Engineer: The target is a bacterial FMN-binding domain-containing protein, with this sequence: MKKLIIAIATLTLGTALMANTTTGSGEGYNGDILVEVTRDGDKITAVEVVDHSDTPGIAKRAISRVTGAIIEAQSTEVDTVAGATYTSEGIIQAVEDALSK

The starting minibinder is: SEEEEREEEEERAFRRAKRAIQRLIIPVLRRIKRAIHAALKSVQGGPPSAEARIIVQIILNAINARIWARIEPRLRRIVRRIFQQ

This is the structural model for those sequences.
Amino acid sequence: MKKLIIAIATLTLGTALMANTTTGSGEGYNGDILVEVTRDGDKITAVEVVDHSDTPGIAKRAISRVTGAIIEAQSTEVDTVAGATYTSEGIIQAVEDALSK
Amino acid sequence: SEEEEREEEEERAFRRAKRAIQRLIIPVLRRIKRAIHAALKSVQGGPPSAEARIIVQIILNAINARIWARIEPRLRRIVRRIFQQ
């Protein structure tokens, strides 16, 4: 009896605490960039790039700066990173795609 | 303050305009990238190496930066005039 009640409460609490996470894709330099965007209501709380094939050094700069800028601005209306135009655009496009869902 | 709100709106309009223009430029740069890759494939008999793709990416990023060096100051002036009128 106690284990079942705890299991139901844990599942109910876990479901209620799950943030809305959606995926999106955009075209980078060497292929698609996939992101996961997590929201709490209207607030973007996380932007994670989960897959890309772009040049590692260039991509690392774009990922760090663009995802941070989107969270700070609470908007995809952010600049591309100099020297990483394609990767930046792909990330922005991917986040816009994720937010449309 | 009202002045701070107006400046924030101007900056948002500027960023929105930049994004709209960048979305027009990117397809052109992608066509150039494809043309360069096709030319390299024709000369080398196969797809460009990872190193060649990186060099092309650096060149295309530099081209984008040169385009924006010309556009950005003019765009800033246009947006500022709209918000000051």
């Amino acid at each position: 009896m106690k284990k079942l009640i705890i299991a139901i409460a844990t599942l109910t609490l876990g479901t209620a605490l799950m943030a809305n996470t959606t995926t999106g894709s955009g075209e980078g330099y060497n292929g698609d960039i996939l992101v996961e965007v997590t929201r709490d209501g209207d607030k973007i709380t996380a932007v994670e790039v989960v897959d890309h094939s772009d040049t590692p050094g260039i991509a690392k700069r774009a990922i760090s700066r663009v995802t941070g800028a989107i969270i700070e601005a609470q908007s995809t209306e952010v600049d591309t990173v100099a020297g990483a135009t394609y990767t930046s655009e792909g990330i922005i496009q991917a986040v816009e795609d994720a937010l449309s869902k | 303050s009202e002045e701070e709100e107006r400046e924030e709106e101007e900056e948002r309009a500027f960023r929105r305009a930049k994004r709209a223009i960048q979305r027009l430029i990117i397809p052109v740069l992608r066509r150039i990238k494809r043309a360069i890759h096709a030319a390299l494939k024709s000369v080398q008999g196969g797809p460009p190496s990872a190193e060649a793709r990186i060099i092309v990416q650096i060149i295309l990023n530099a081209i984008n930066a040169r385009i924006w060096a010309r556009i950005e100051p003019r765009l800033r002036r246009i947006v500022r005039r709209i918000f000051q009128q």

All structures and binding outcomes here are computed predictions, with no measurements behind them.

In the first trial, what do the binder substitutions R16N and L60R do?

Analyst: They are predicted to weaken binding greatly, and no reliable complex emerges. In the parent, the best design so far, R16 on helix 1 forms a salt bridge with target E77, and L60 on helix 2 rests against target Y86. Removing the first charge or putting a charge beside that ring could be responsible.

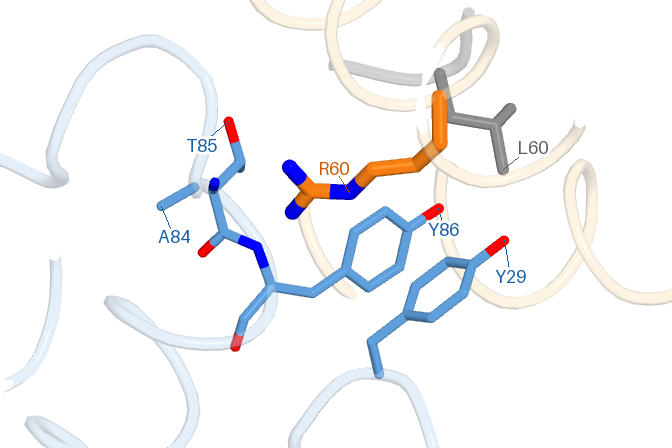
L60R laid onto the parent's pose near target Y29, T85 and Y86, with the old side chain gray, the new one orange and target residues blue. In every panel, a dashed line is a polar contact in that particular model; only those that persist from model to model count as bonds in the text.

Engineer: What about Q22K alone, on helix 1?

Analyst: It scores far below the parent, with no dependable placement. Q22 only grazes target T80, T85 and E89, so its contacts hardly explain so large an effect.

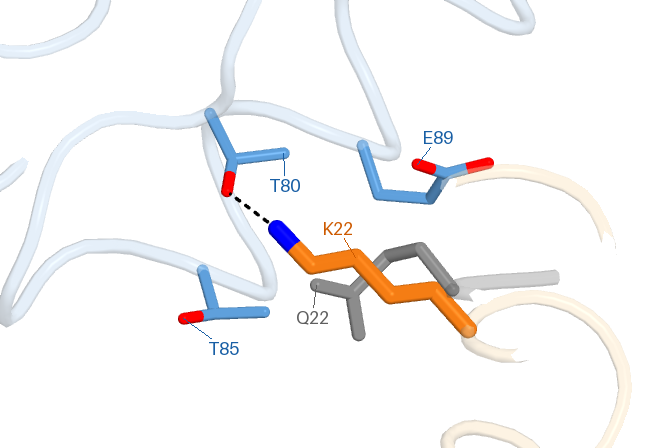
Q22K with target T80, T85 and E89.

Engineer: And K18R, R30K and N61S together?

Analyst: The predicted effect is strongly negative, and the docking becomes uncertain. On helix 1, K18 pairs with target D79, while R30 pairs with target E27 and hydrogen-bonds to the backbone there. On helix 2, N61 hydrogen-bonds to target G83 and T85. The charges survive, but the shorter K30 and S61 may not reach their partners.

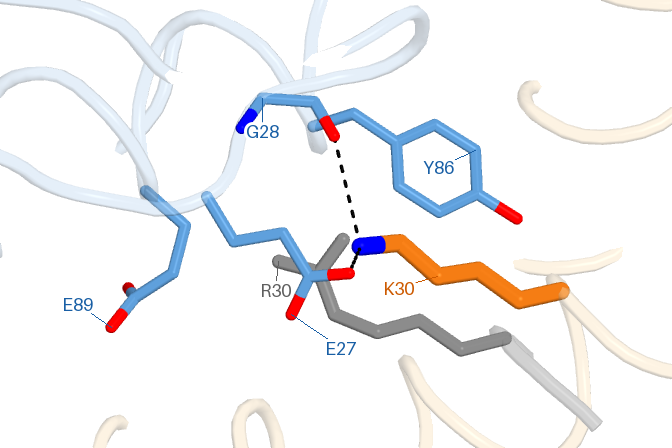
R30K with target E27, G28, Y86 and E89.

Engineer: How does L60F do by itself?

Analyst: It is far inferior by the score and yields no trustworthy pose. Phenylalanine is hydrophobic too, so the spot against target Y86 probably needs leucine's shape as well as its greasiness.

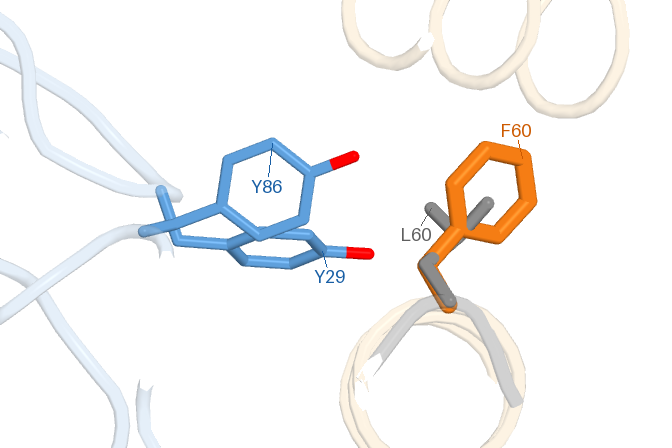
L60F with target Y29 and Y86.

Engineer: Suppose Q57H is paired with L60V, both on helix 2.

Analyst: That variant is expected to be a much weaker binder, with no settled position. Q57 lies against target Y29 and I58 and hydrogen-bonds to target T55. Valine may be too short for target Y86, though this trial cannot separate the substitutions.

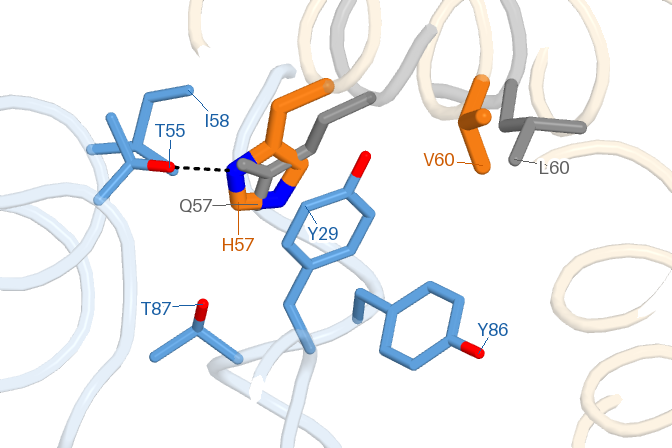
Q57H and L60V with target Y29, T55, I58 and Y86.

Engineer: What happens with K33R and L60K?

Analyst: The pair scores far below the parent, and the complex is unresolved. K33, on helix 1, lies along target Y29 and hydrogen-bonds to its backbone. Arginine could plausibly do likewise, so I suspect the loss of leucine beside target Y86.

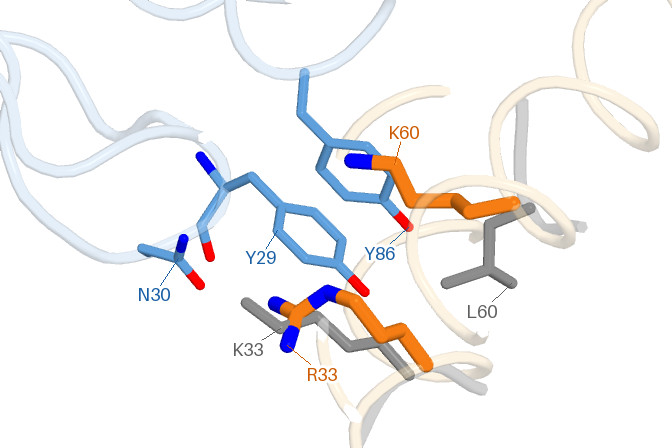
K33R and L60K laid onto the parent's pose near target Y29, N30 and Y86.

Engineer: And Q22G with L60F?

Analyst: Predicted binding weakens sharply, without a credible pose. Glycine gives up Q22's light contacts and may loosen the helix, but L60F alone already has this outcome.

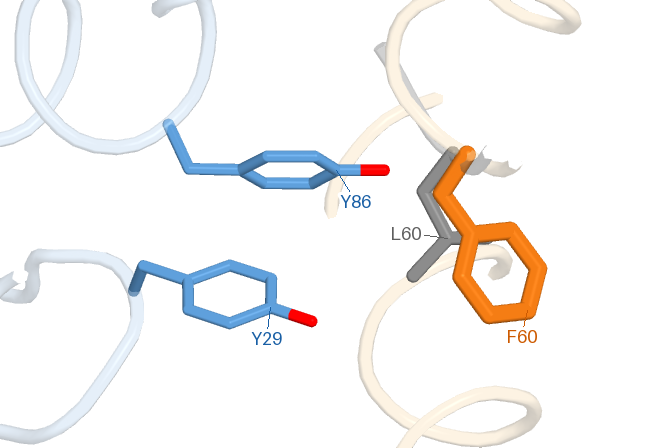
L60F with target Y29 and Y86.

Engineer: How do R12K, K33I and N64L fare?

Analyst: They score about level with the parent, which is kept. On helix 1, K12 loses a faint contact with target E77, and I33 trades a hydrogen bond for nonpolar contact with both target Y29 and Y86. On helix 2, L64 still touches target T85 but cannot hydrogen-bond to it. Binder R34 gains a salt bridge to target E27, while binder L29 loses its backbone bond to target Y86. The gains and losses seem to cancel.

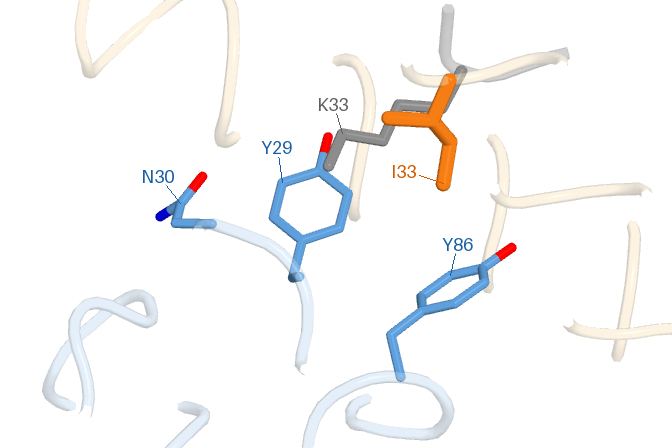
K33I with target Y29, N30 and Y86.

Engineer: What about K33Y with I54H?

Analyst: The result is far inferior by the score, with no reliable docking. I54, on helix 2, sits against target T55, where polar histidine may fit poorly. Tyrosine might also crowd target Y29, which lysine and isoleucine both lie against.

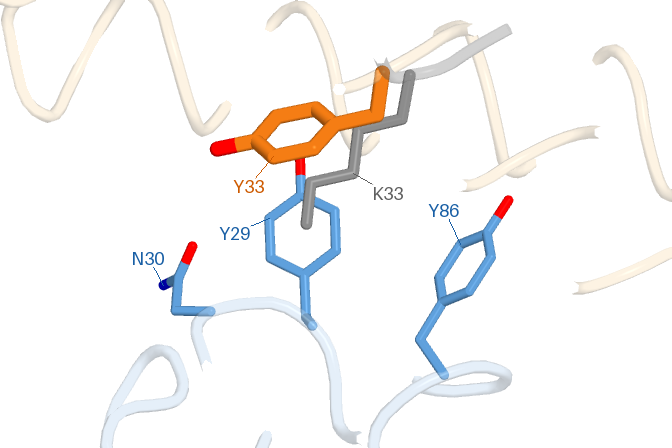
K33Y with target Y29, N30 and Y86.

Engineer: What does R30Y do alone?

Analyst: It is predicted to weaken binding greatly, leaving the pose uncertain. Tyrosine cannot keep arginine's salt bridge to target E27, and it may not fit between that residue and target Y86 well enough to compensate.

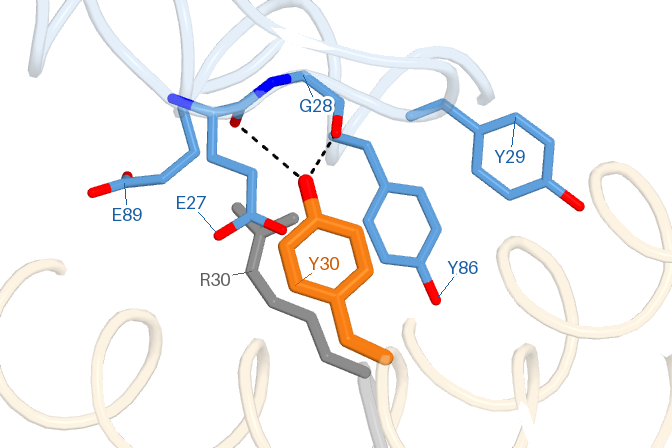
R30Y with target E27, G28, Y86 and E89.

Engineer: And R53Q, I54G and N61M, all on helix 2?

Analyst: Their predicted effect is strongly negative, and no convincing complex forms. R53 bonds to target Y29 through its backbone, which glutamine could preserve. Likelier costs are glycine removing the side chain against target T55 and methionine giving up N61's hydrogen bonds.

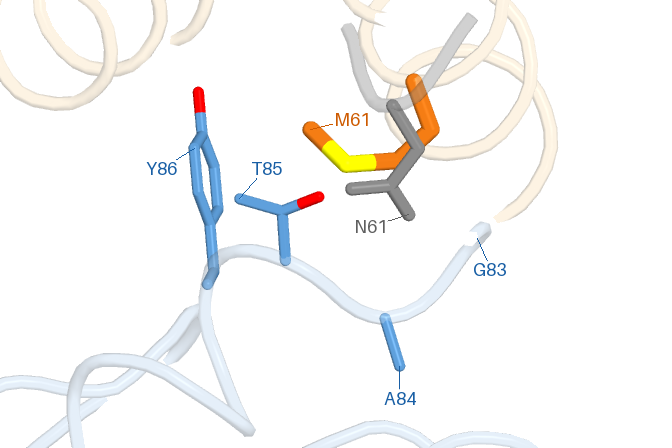
N61M with target G83, A84, T85 and Y86.

Engineer: What about W68K, on helix 2?

Analyst: It is superior by the score and becomes the parent. Tryptophan has no lasting target contact, whereas lysine hydrogen-bonds to both the side chain and backbone of target T80. A flexible, positive donor seems to suit this polar loop. Binder R19 also gains a salt bridge to target E96, although binder E72 now sits near the like-charged target D79.

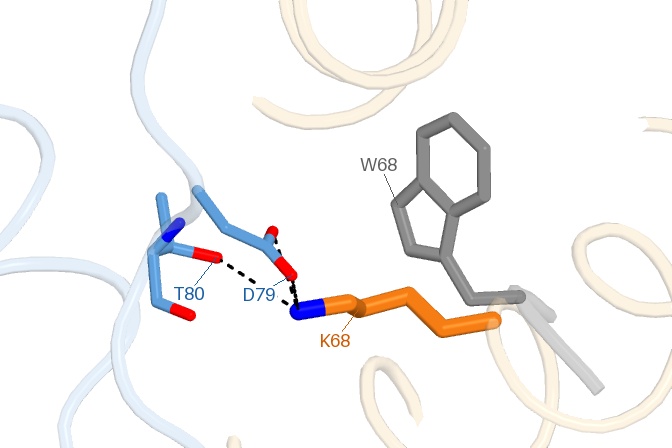
W68K with target D79 and T80.

Engineer: How do R15E and E72M compare?

Analyst: They score far below the parent, with no dependable pose. On helix 2, M72 removes the negative charge near target D79. But on helix 1, R15 brushes target E77, so glutamate there may introduce a new repulsion.

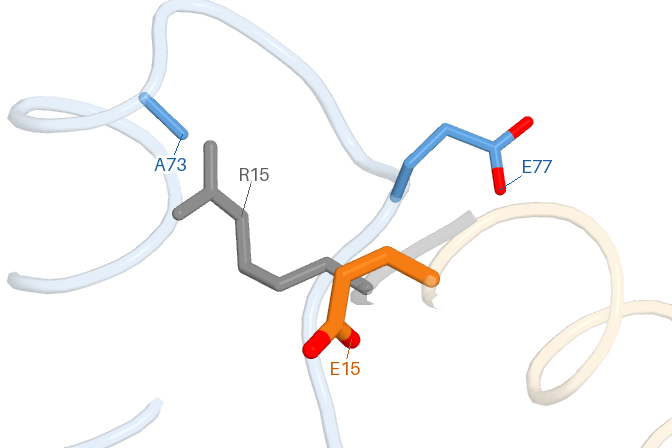
R15E with target A73 and E77.

Engineer: And Q57H with A65D?

Analyst: This is expected to be a much stronger binder, so both are carried forward. H57 keeps glutamine's contacts with target Y29, T55 and I58. On helix 2, A65 has no steady partner, but D65 touches target A82 and hydrogen-bonds to the backbone of target G83. That added grip may outweigh some lost polar contacts elsewhere, though neither substitution is tested alone. Histidine's acceptance also points toward L60V as the earlier problem.

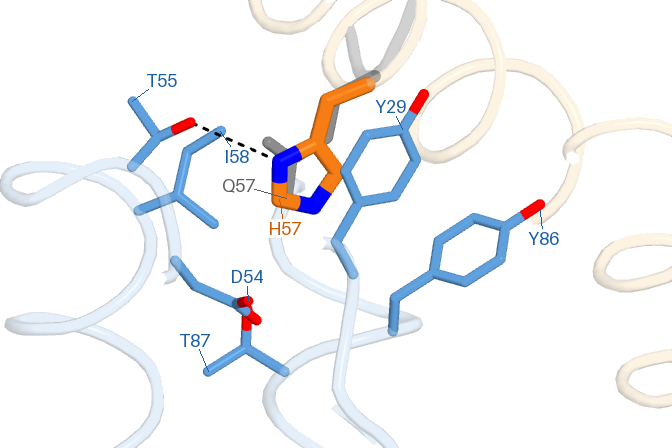
Q57H with target Y29, T55, I58 and Y86.

Engineer: What do R30L and H57M do?

Analyst: They are far inferior by the score. L30 touches target E27, Y29 and Y86 but loses the salt bridge and hydrogen bond to E27. M57 stays against target Y29 and I58 but no longer hydrogen-bonds to target T55, and binder Q22 loses its bond to target T80. The extra nonpolar contact apparently fails to repay these losses.

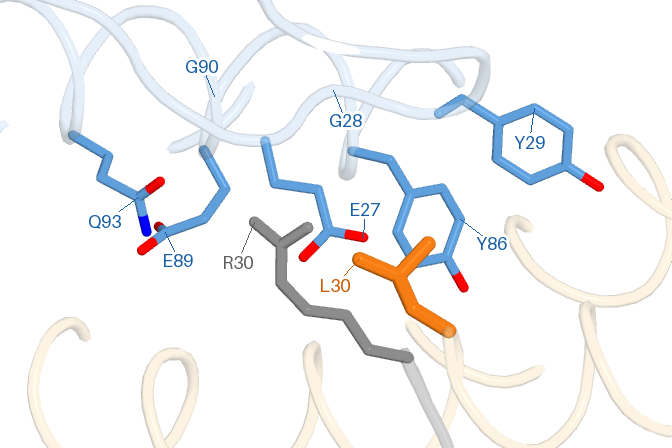
R30L with target E27, Y29 and Y86.

Engineer: What about K18R, R30F and R53K?

Analyst: They are predicted to strengthen binding, and this becomes the parent. R18 keeps the salt bridge to target D79 and lies more closely against it. K53 makes a backbone hydrogen bond to target Y29, which R53 had come to touch only lightly. F30 spreads across target E27, G28, Y86 and E89, while binder K33 and R34 take over the pairing with E27. Phenylalanine may cover more than leucine without needing room for tyrosine's hydroxyl, but the parents and accompanying substitutions differ, so no single change earns the credit.

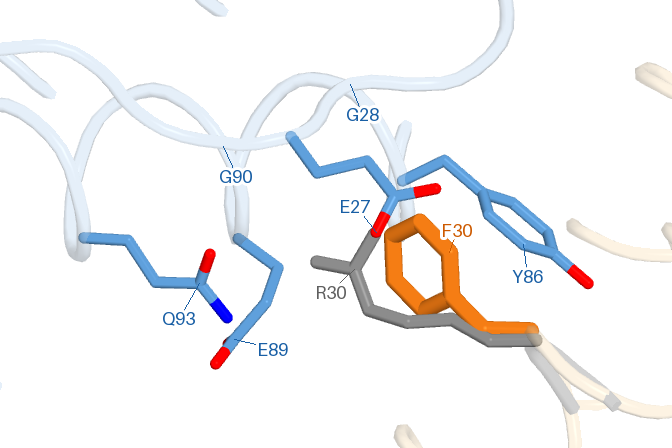
R30F with target E27, G28, Y86 and E89.

Engineer: And V43A, on helix 1?

Analyst: The predicted effect is essentially neutral, and the parent stays. Neither valine nor alanine has a steady target contact here.

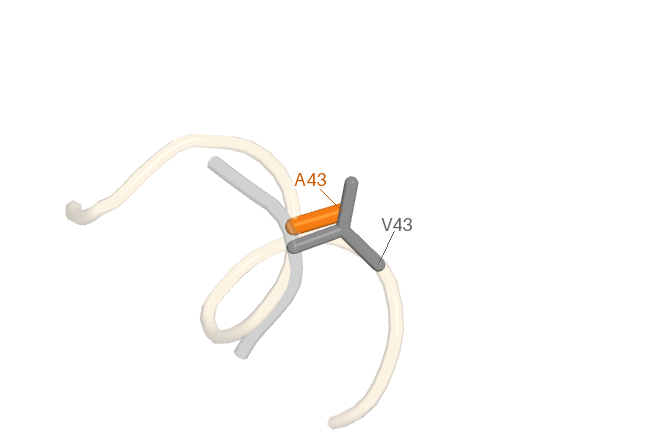
V43A, with no target residue close enough to be drawn.

Engineer: How do R23A, I54Q and E72H fare?

Analyst: They score far below the parent and give no trustworthy complex. Alanine removes R23's salt bridge from helix 1 to target E96, and glutamine replaces the nonpolar I54 against target T55. Either could outweigh any relief from removing E72's charge near target D79.

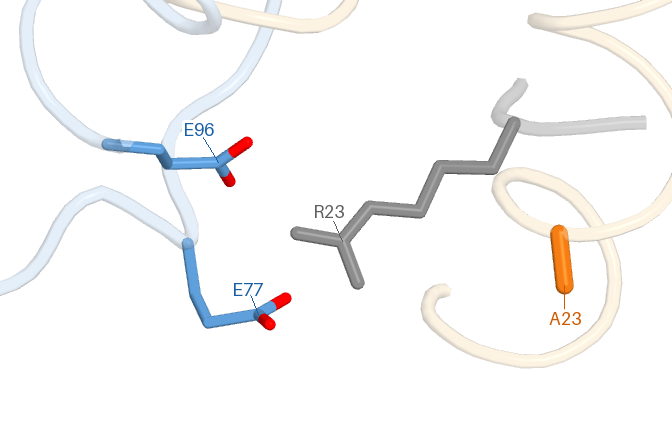
R23A laid onto the parent's pose near target E77 and E96.

Engineer: Which design is best overall?

Analyst: The one carrying K18R, R30F, R53K, Q57H, A65D and W68K, which scores far above the start and has a confidently predicted interface: SEEEEREEEEERAFRRARRAIQRLIIPVLFRIKRAIHAALKSVQGGPPSAEAKIIVHIILNAINDRIKARIEPRLRRIVRRIFQQ

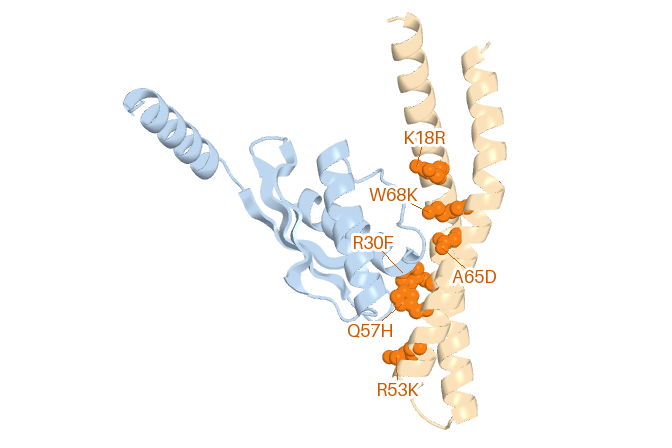
The whole final complex, with the target pale blue, the binder pale orange and side chains that differ from the start as orange spheres.

Engineer: So what does this target want from a binder?

Analyst: The predictions favor close contact around target Y29 and Y86, using binder L29, F30, K33, H57 and L60, with nonpolar I54 against target T55. They favor hydrogen-bonding side chains for target T55 and the stretch from T80 to T85, supplied by binder Q22, H57, N61, N64, D65 and K68. Positive residues answer the target's acids: binder R18 and K68 meet D79, R19 meets E89, R23 meets E96, and K33 and R34 meet E27.

They disfavor lysine at binder position 22 and tyrosine at 30. Every variant replacing binder L60, I54 or N61 also scores far lower, as does the one placing glutamate at 15, although among these only L60F is tested alone.